The target is a class I SAM-dependent methyltransferase from Bacillaceae, possibly just one domain of it.

Target sequence: MDFTKNHKINLTKEMETLLISLKAKAKDSFSKHSNLHDKKAADILQMIDYDFEKLSHFGNEMMVIRAKQLDTWLQEFIKKQPDAIVLNLGCGLDTRIVRINPPSTIQWFDVDFPEVIDLRKSFFPIKKATR

The site centres on a hydrophobic target strand, I85 to L89. Helix residues L70, W73, L74 and F77 flank it, as do strand residues F109 and V111.

The starting design is an 80-residue minibinder: DEDDEELEKAFKNKGIPLSDEEKKKIKDFLRYVKKEFGKDSKEFKAIKSILFDMLKSKDKKSSDLLKKILKGKFAILISN

Predicted structure:
Amino acid sequence: MDFTKNHKINLTKEMETLLISLKAKAKDSFSKHSNLHDKKAADILQMIDYDFEKLSHFGNEMMVIRAKQLDTWLQEFIKKQPDAIVLNLGCGLDTRIVRINPPSTIQWFDVDFPEVIDLRKSFFPIKKATR
Amino acid sequence: DEDDEELEKAFKNKGIPLSDEEKKKIKDFLRYVKKEFGKDSKEFKAIKSILFDMLKSKDKKSSDLLKKILKGKFAILISN
Repeated sequence: MDFTKNHKINLTKEMETLLISLKAKAKDSFSKHSNLHDKKAADILQMIDYDFEKLSHFGNEMMVIRAKQLDTWLQEFIKKQPDAIVLNLGCGLDTRIVRINPPSTIQWFDVDFPEVIDLRKSFFPIKKATR
Repeated sequence: DEDDEELEKAFKNKGIPLSDEEKKKIKDFLRYVKKEFGKDSKEFKAIKSILFDMLKSKDKKSSDLLKKILKGKFAILISN
């Protein structure tokens, strides 16, 4: 079993809001009745040296439900148009591309500020154009 | 519309072979995105930047992406 090393990450206030969504999805993955089954979010959470108990949990269930609704709509869209463009705006540390696992014919863009995309590279291989 | 004027300059200056119908579809696409997200939103600004980069580039990847936009083969999501 390979162990990933923990990464020490310096955060700005803007970057700390990314962790709220990540924690919500990781917490969902531990539930017996998980909506997203987002193991990648749980893995990323364990790689970050941060006190996640400091983060607000307000709205966490709604974040997960909304993410599931969007995943469902996107999966249906991809079935109908397996060679389309997907623009995933404000991607943060979201793991939607892993949850969806789109066919290689999809052109996927994870879009955020450059410093967020740089942080994201620590946890995801770069296979598609990002902003 | 100020974005329409900016698009007309991009169409003329780059020499991309676009029909009048295709130019209209590109204008309609950008207007739709502006209406959906608002002219001052980061979402609109990001999509506009991507579109203008496609119009400036002559490589095959940019041409293929532009063709997909013209055919309505795209999904836009706010990830949160």

The binder's strand pairs with the target's through backbone hydrogen bonds, while its third and fourth helices pack alongside. All structures and outcomes here are a model's predictions, plausible but untested by experiment. Each trial mutates the current lead, meaning the best binder so far.

Problem 1. What does D53Y+I69M do to the starting design?

Solution. Predicted binding is reduced. Binder D53, in the third helix, forms a salt bridge with target R131, whereas tyrosine finds no lasting partner. In the fourth helix, I69 only grazes target I85, and methionine makes no stable contact. The lost charge pair may contribute, but neither mutation is tested alone.

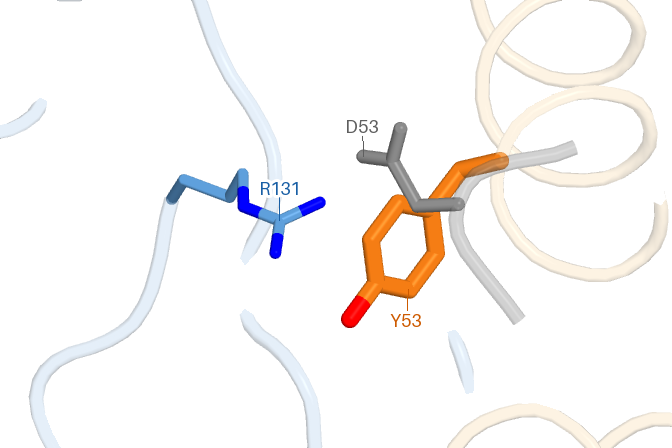
D53Y near target R131, with the old side chain gray, the new one orange and the target's residues blue. Each close-up shows one of several predicted models, with close polar atoms joined by dashes; the text goes by what most predictions agree on, which may be fewer bonds.

Problem 2. How does A75V+I76V, in the binder's strand, fare?

Solution. Predicted affinity falls. Binder V75 keeps its backbone bonds and its contact with target F77, and adds target V86. V76 still meets target L87 and L89. The contacts do not explain the decline, though the shorter side chain at 76 may cover those leucines less fully.

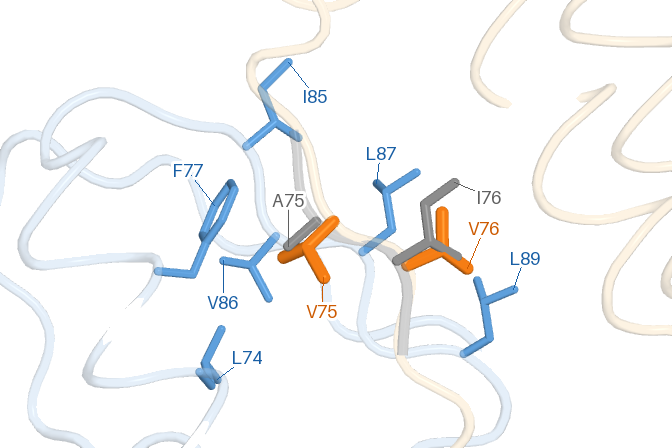
A75V+I76V with target F77, V86, L87 and L89.

Problem 3. What follows from K68S+L77Q?

Solution. Predicted binding is reduced, and the binder cannot be placed reliably. In the current lead, fourth-helix K68 hydrogen-bonds to the backbone of target D83 and rests on target I85, while strand residue L77 nestles against target L70 and L74. Polar glutamine plausibly suits that oily patch poorly, and serine lacks lysine's reach.

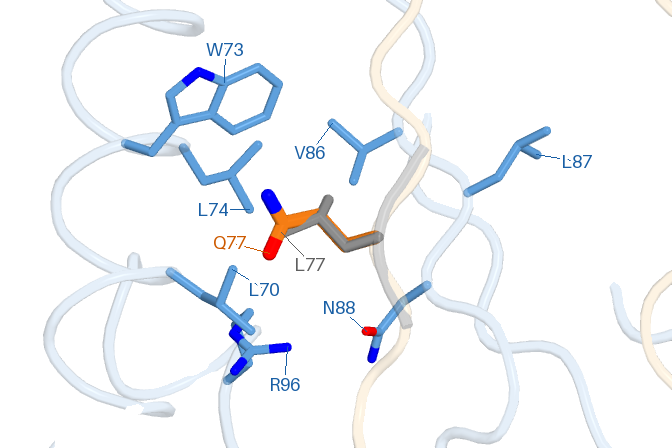
L77Q among target L70, W73 and L74.

Problem 4. What happens with F74W+I78A, at the ends of the binder's strand?

Solution. Predicted binding is about unchanged, and the pair is not kept. Tryptophan, like phenylalanine, only brushes target F77, A84 and I85. Alanine at 78 loses a backbone hydrogen bond to target R66. Neither original side chain packs closely, which may explain the tolerance.

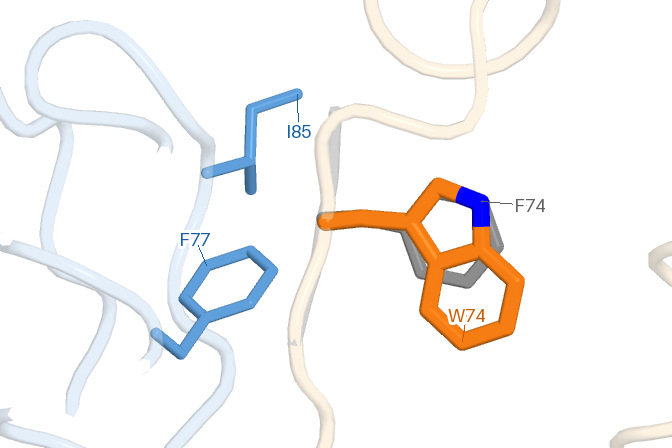
F74W beside target F77 and I85.

Problem 5. How do the loop mutations K73R+N80Y compare with the current lead?

Solution. Predicted affinity holds level, so the starting design stays. Arginine keeps the backbone bond to target I85 but loses the salt bridge to target D83, which binder K68 takes up. Terminal Y80 lies against target G90, and its backbone bonds to target R66. These exchanges may offset one another.

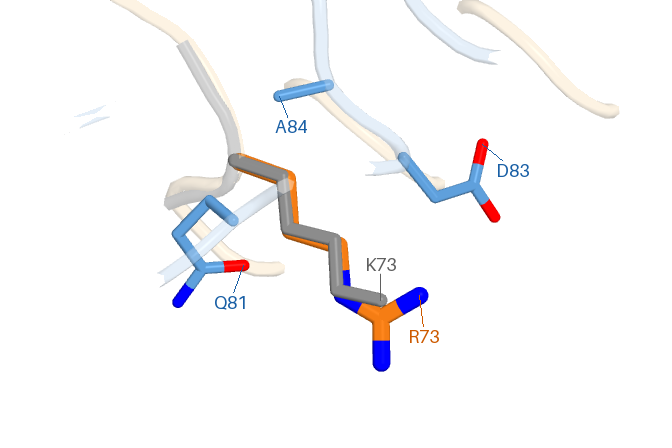
K73R near target Q81, D83 and A84.

Problem 6. What is the effect of E43M+F74Y?

Solution. Predicted affinity falls, and no dependable bound arrangement emerges. Beforehand, binder E43 in the third helix leans on target L89, and F74 makes only glancing contact. Methionine would seem a reasonable neighbour for leucine, so the earlier contacts offer no clear cause.

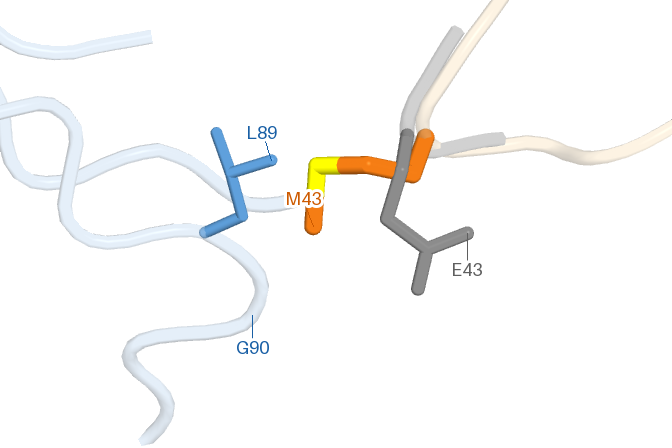
E43M, laid onto the earlier design's pose, near target L89 and G90.

Problem 7. How does I50L+L65V fare?

Solution. Predicted binding is improved, and this becomes the current lead. In the third helix, I50 hardly reaches target L87 and V111, but leucine settles against target F109. In the fourth, V65 keeps target I85 and trades target Q107 for F109, while binder K68 gains a hydrogen bond to Q107. Two aliphatic side chains now meet one aromatic ring, suggesting a better hydrophobic fit, with credit going to the pair.

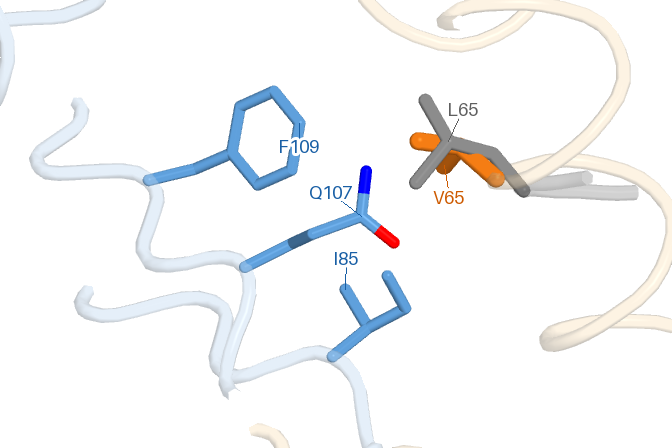
L65V with target I85, Q107 and F109.

Problem 8. What does S79N+N80Q do at the binder's tail?

Solution. It leaves predicted binding essentially unchanged and is set aside. N79 preserves serine's hydrogen bonds to target N88 and R96 and adds one to the backbone of target L89. Q80 gives up asparagine's bonds to target S21 and M63, perhaps cancelling that gain.

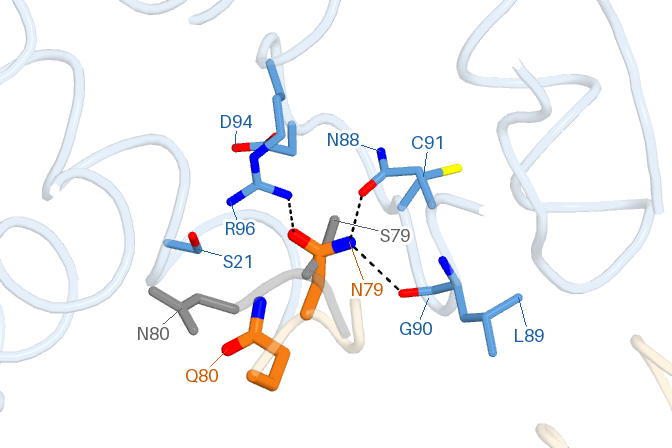
S79N+N80Q near target S21, N88, L89 and R96.

Problem 9. And what about S79Q+N80F?

Solution. Here predicted affinity falls. Q79 keeps the bond to target N88 but loses target R96, and F80 exchanges hydrogen bonds for packing against target R66. Binder L50 also loses target F109, and binder L77 loses target L70, so the bulkier tail may disturb packing elsewhere.

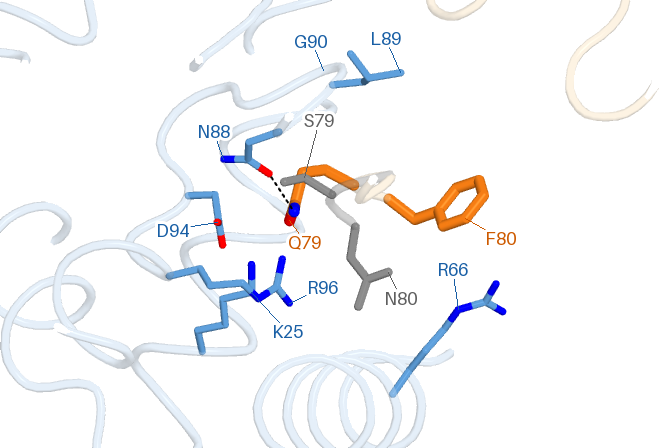
S79Q+N80F near target R66, N88, D94 and R96.

Problem 10. What comes of D40N+A75K?

Solution. Predicted affinity stays about the same, and the current lead stands. Binder loop position 40 has no persistent contact either way. K75 maintains strand pairing and lies against target L74 and F77, presumably using its hydrocarbon stem. Binder K42 gains a salt bridge to target D112, which may balance binder L77 losing target L70 and W73.

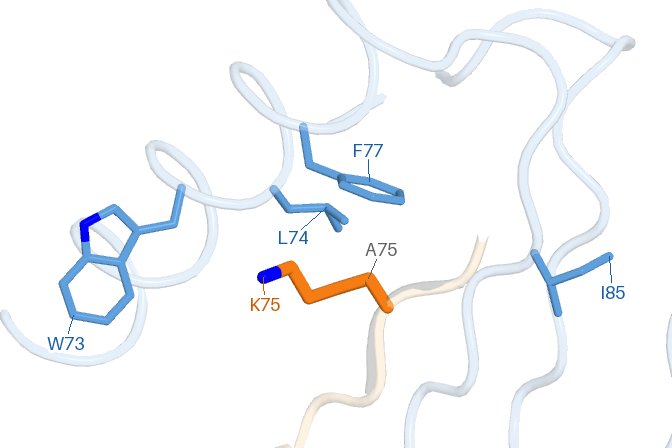
A75K beside target W73, L74 and F77.

Problem 11. How does the design respond to K68N+I76V?

Solution. Predicted binding is sharply reduced. N68 still bonds to the backbone of target D83 but no longer reaches target Q107. V76 retains its partners, yet neighbouring binder L77 loses target L70 and W73. Shortening both side chains may loosen the fit, though their shares cannot be separated.

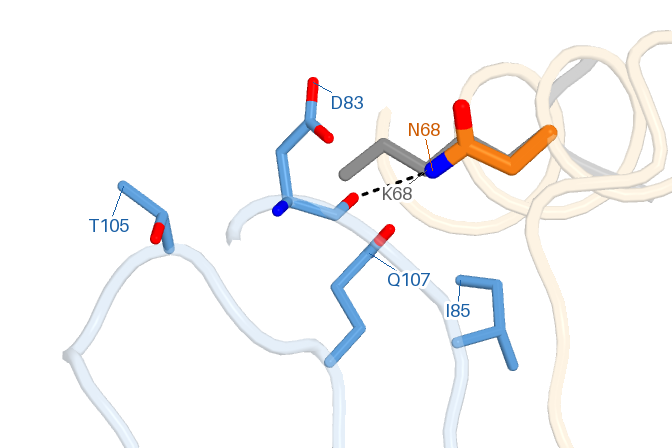
K68N with target D83, I85 and Q107.

Problem 12. What is the result of D53Y+L77M?

Solution. Predicted affinity falls. Methionine keeps leucine's backbone bonds and its contacts with target L70, W73 and L74. Binder position 53 now lacks a stable partner both before and after, so a broken salt bridge cannot account for both D53Y trials. The contacts leave this result unexplained.

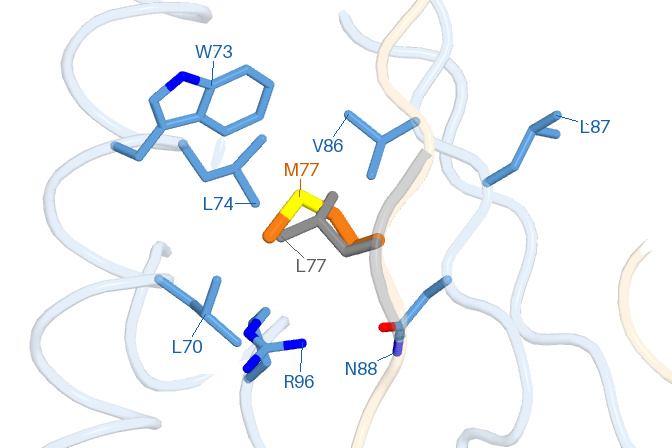
L77M among target L70, W73 and L74.

Problem 13. Where does E43D+A75V leave the design?

Solution. Predicted binding is reduced. D43 still touches target L89. V75 swaps target W73 for V86, as does binder L77. Both trials containing A75V lose ground while the one with lysine does not, hinting that branching near the backbone, more than size, is unwelcome at 75.

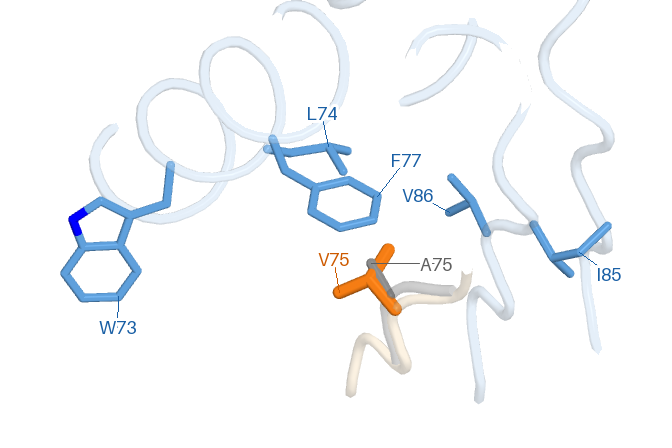
A75V with target W73, F77 and V86.

Problem 14. What does D53E+F74R do?

Solution. Predicted affinity falls steeply, with no trustworthy placement of the binder. D53E preserves the charge at a position without a steady partner in the current lead. F74R replaces a ring that now rests on target I85 with a charged group, making it the likelier, though unproven, cause.

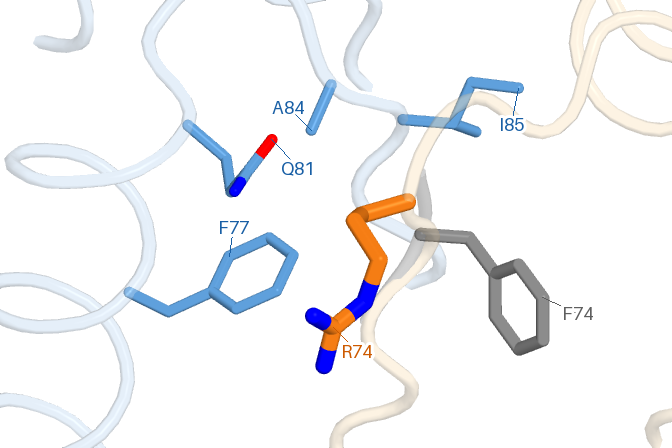
F74R near target F77, A84 and I85.

Problem 15. How does I47E+K73R turn out?

Solution. Predicted binding is greatly reduced, and the model settles on no convincing complex. Binder I47, in the third helix, sits against target L89, where glutamate would put a charge on a hydrophobic surface. K73R is tolerated in the fifth trial, so suspicion falls mainly on I47E.

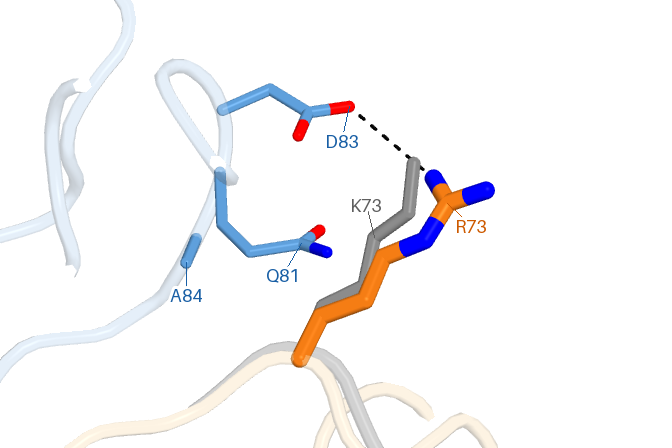
K73R beside target Q81, D83 and A84.

Problem 16. What happens with E43W+I47L?

Solution. Predicted affinity rises, and both mutations join the current lead. Tryptophan covers target L89 and extends to target G90, while L47 preserves the hydrophobic contact with L89. A broad ring probably suits this surface better than an acid does, although the leucine may also contribute.

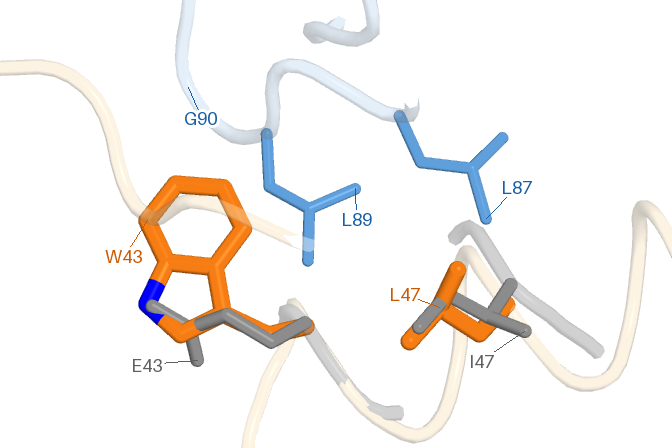
E43W+I47L with target L87, L89 and G90.

Problem 17. What is the effect of W43Y+A46Q?

Solution. Predicted binding is improved, and the pair is kept. Tyrosine holds on to target L89. Binder A46, also in the third helix, scarcely meets target V111, whereas glutamine packs against it and hydrogen-bonds to target D112 and the backbone of target G90. Binder L47 gains target L87 too. The new bonds are a plausible cause, and the smaller ring may make room for them.

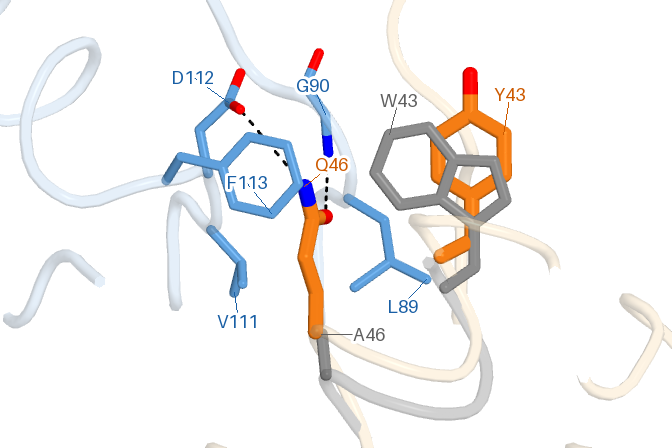
W43Y+A46Q with target L89, G90, V111 and D112.

The best design overall carries E43Y+A46Q+I47L+I50L+L65V, and its predicted binding is greatly improved over the start, with a confidently modelled interface.

Final sequence: DEDDEELEKAFKNKGIPLSDEEKKKIKDFLRYVKKEFGKDSKYFKQLKSLLFDMLKSKDKKSSDVLKKILKGKFAILISN

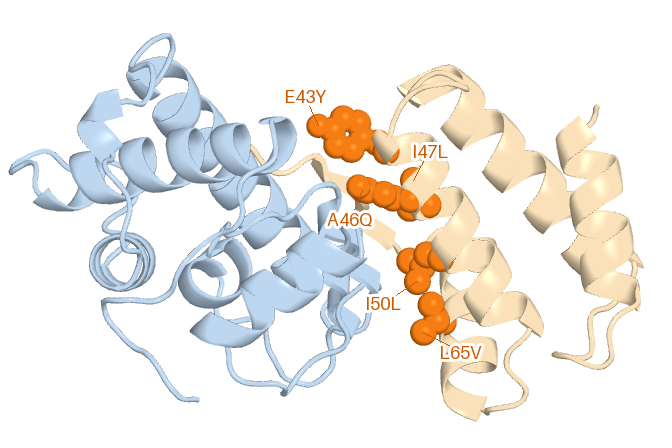
The whole final complex, with the target pale blue, the binder pale orange and side chains that differ from the start as orange spheres.

Against this target, the predictions favor a binder whose backbone at 73, 75, 77 and 79 pairs with target I85, L87 and L89. Along that segment they favor phenylalanine or tryptophan at 74, alanine at 75 (lysine is tolerated), isoleucine at 76, leucine at 77 against the target helix, and a small polar residue at 79.

In the binder's helices, they favor an aromatic ring at 43 and leucine at 47 over target L89, with leucine at 50 and valine at 65 against target F109. Long polar side chains border this packing: binder Q46 reaches target G90 and D112, and binder K68 reaches target D83 and Q107. Binder D53 pairs with target R131 in the final design, though not in every model.

Because the mutations come in pairs, the cautions are inferences. The predictions argue against charge at binder positions 47 and 74, valine at 75 or 76, shortening K68, replacing L77 or D53, and enlarging the tail to glutamine at 79 with phenylalanine at 80.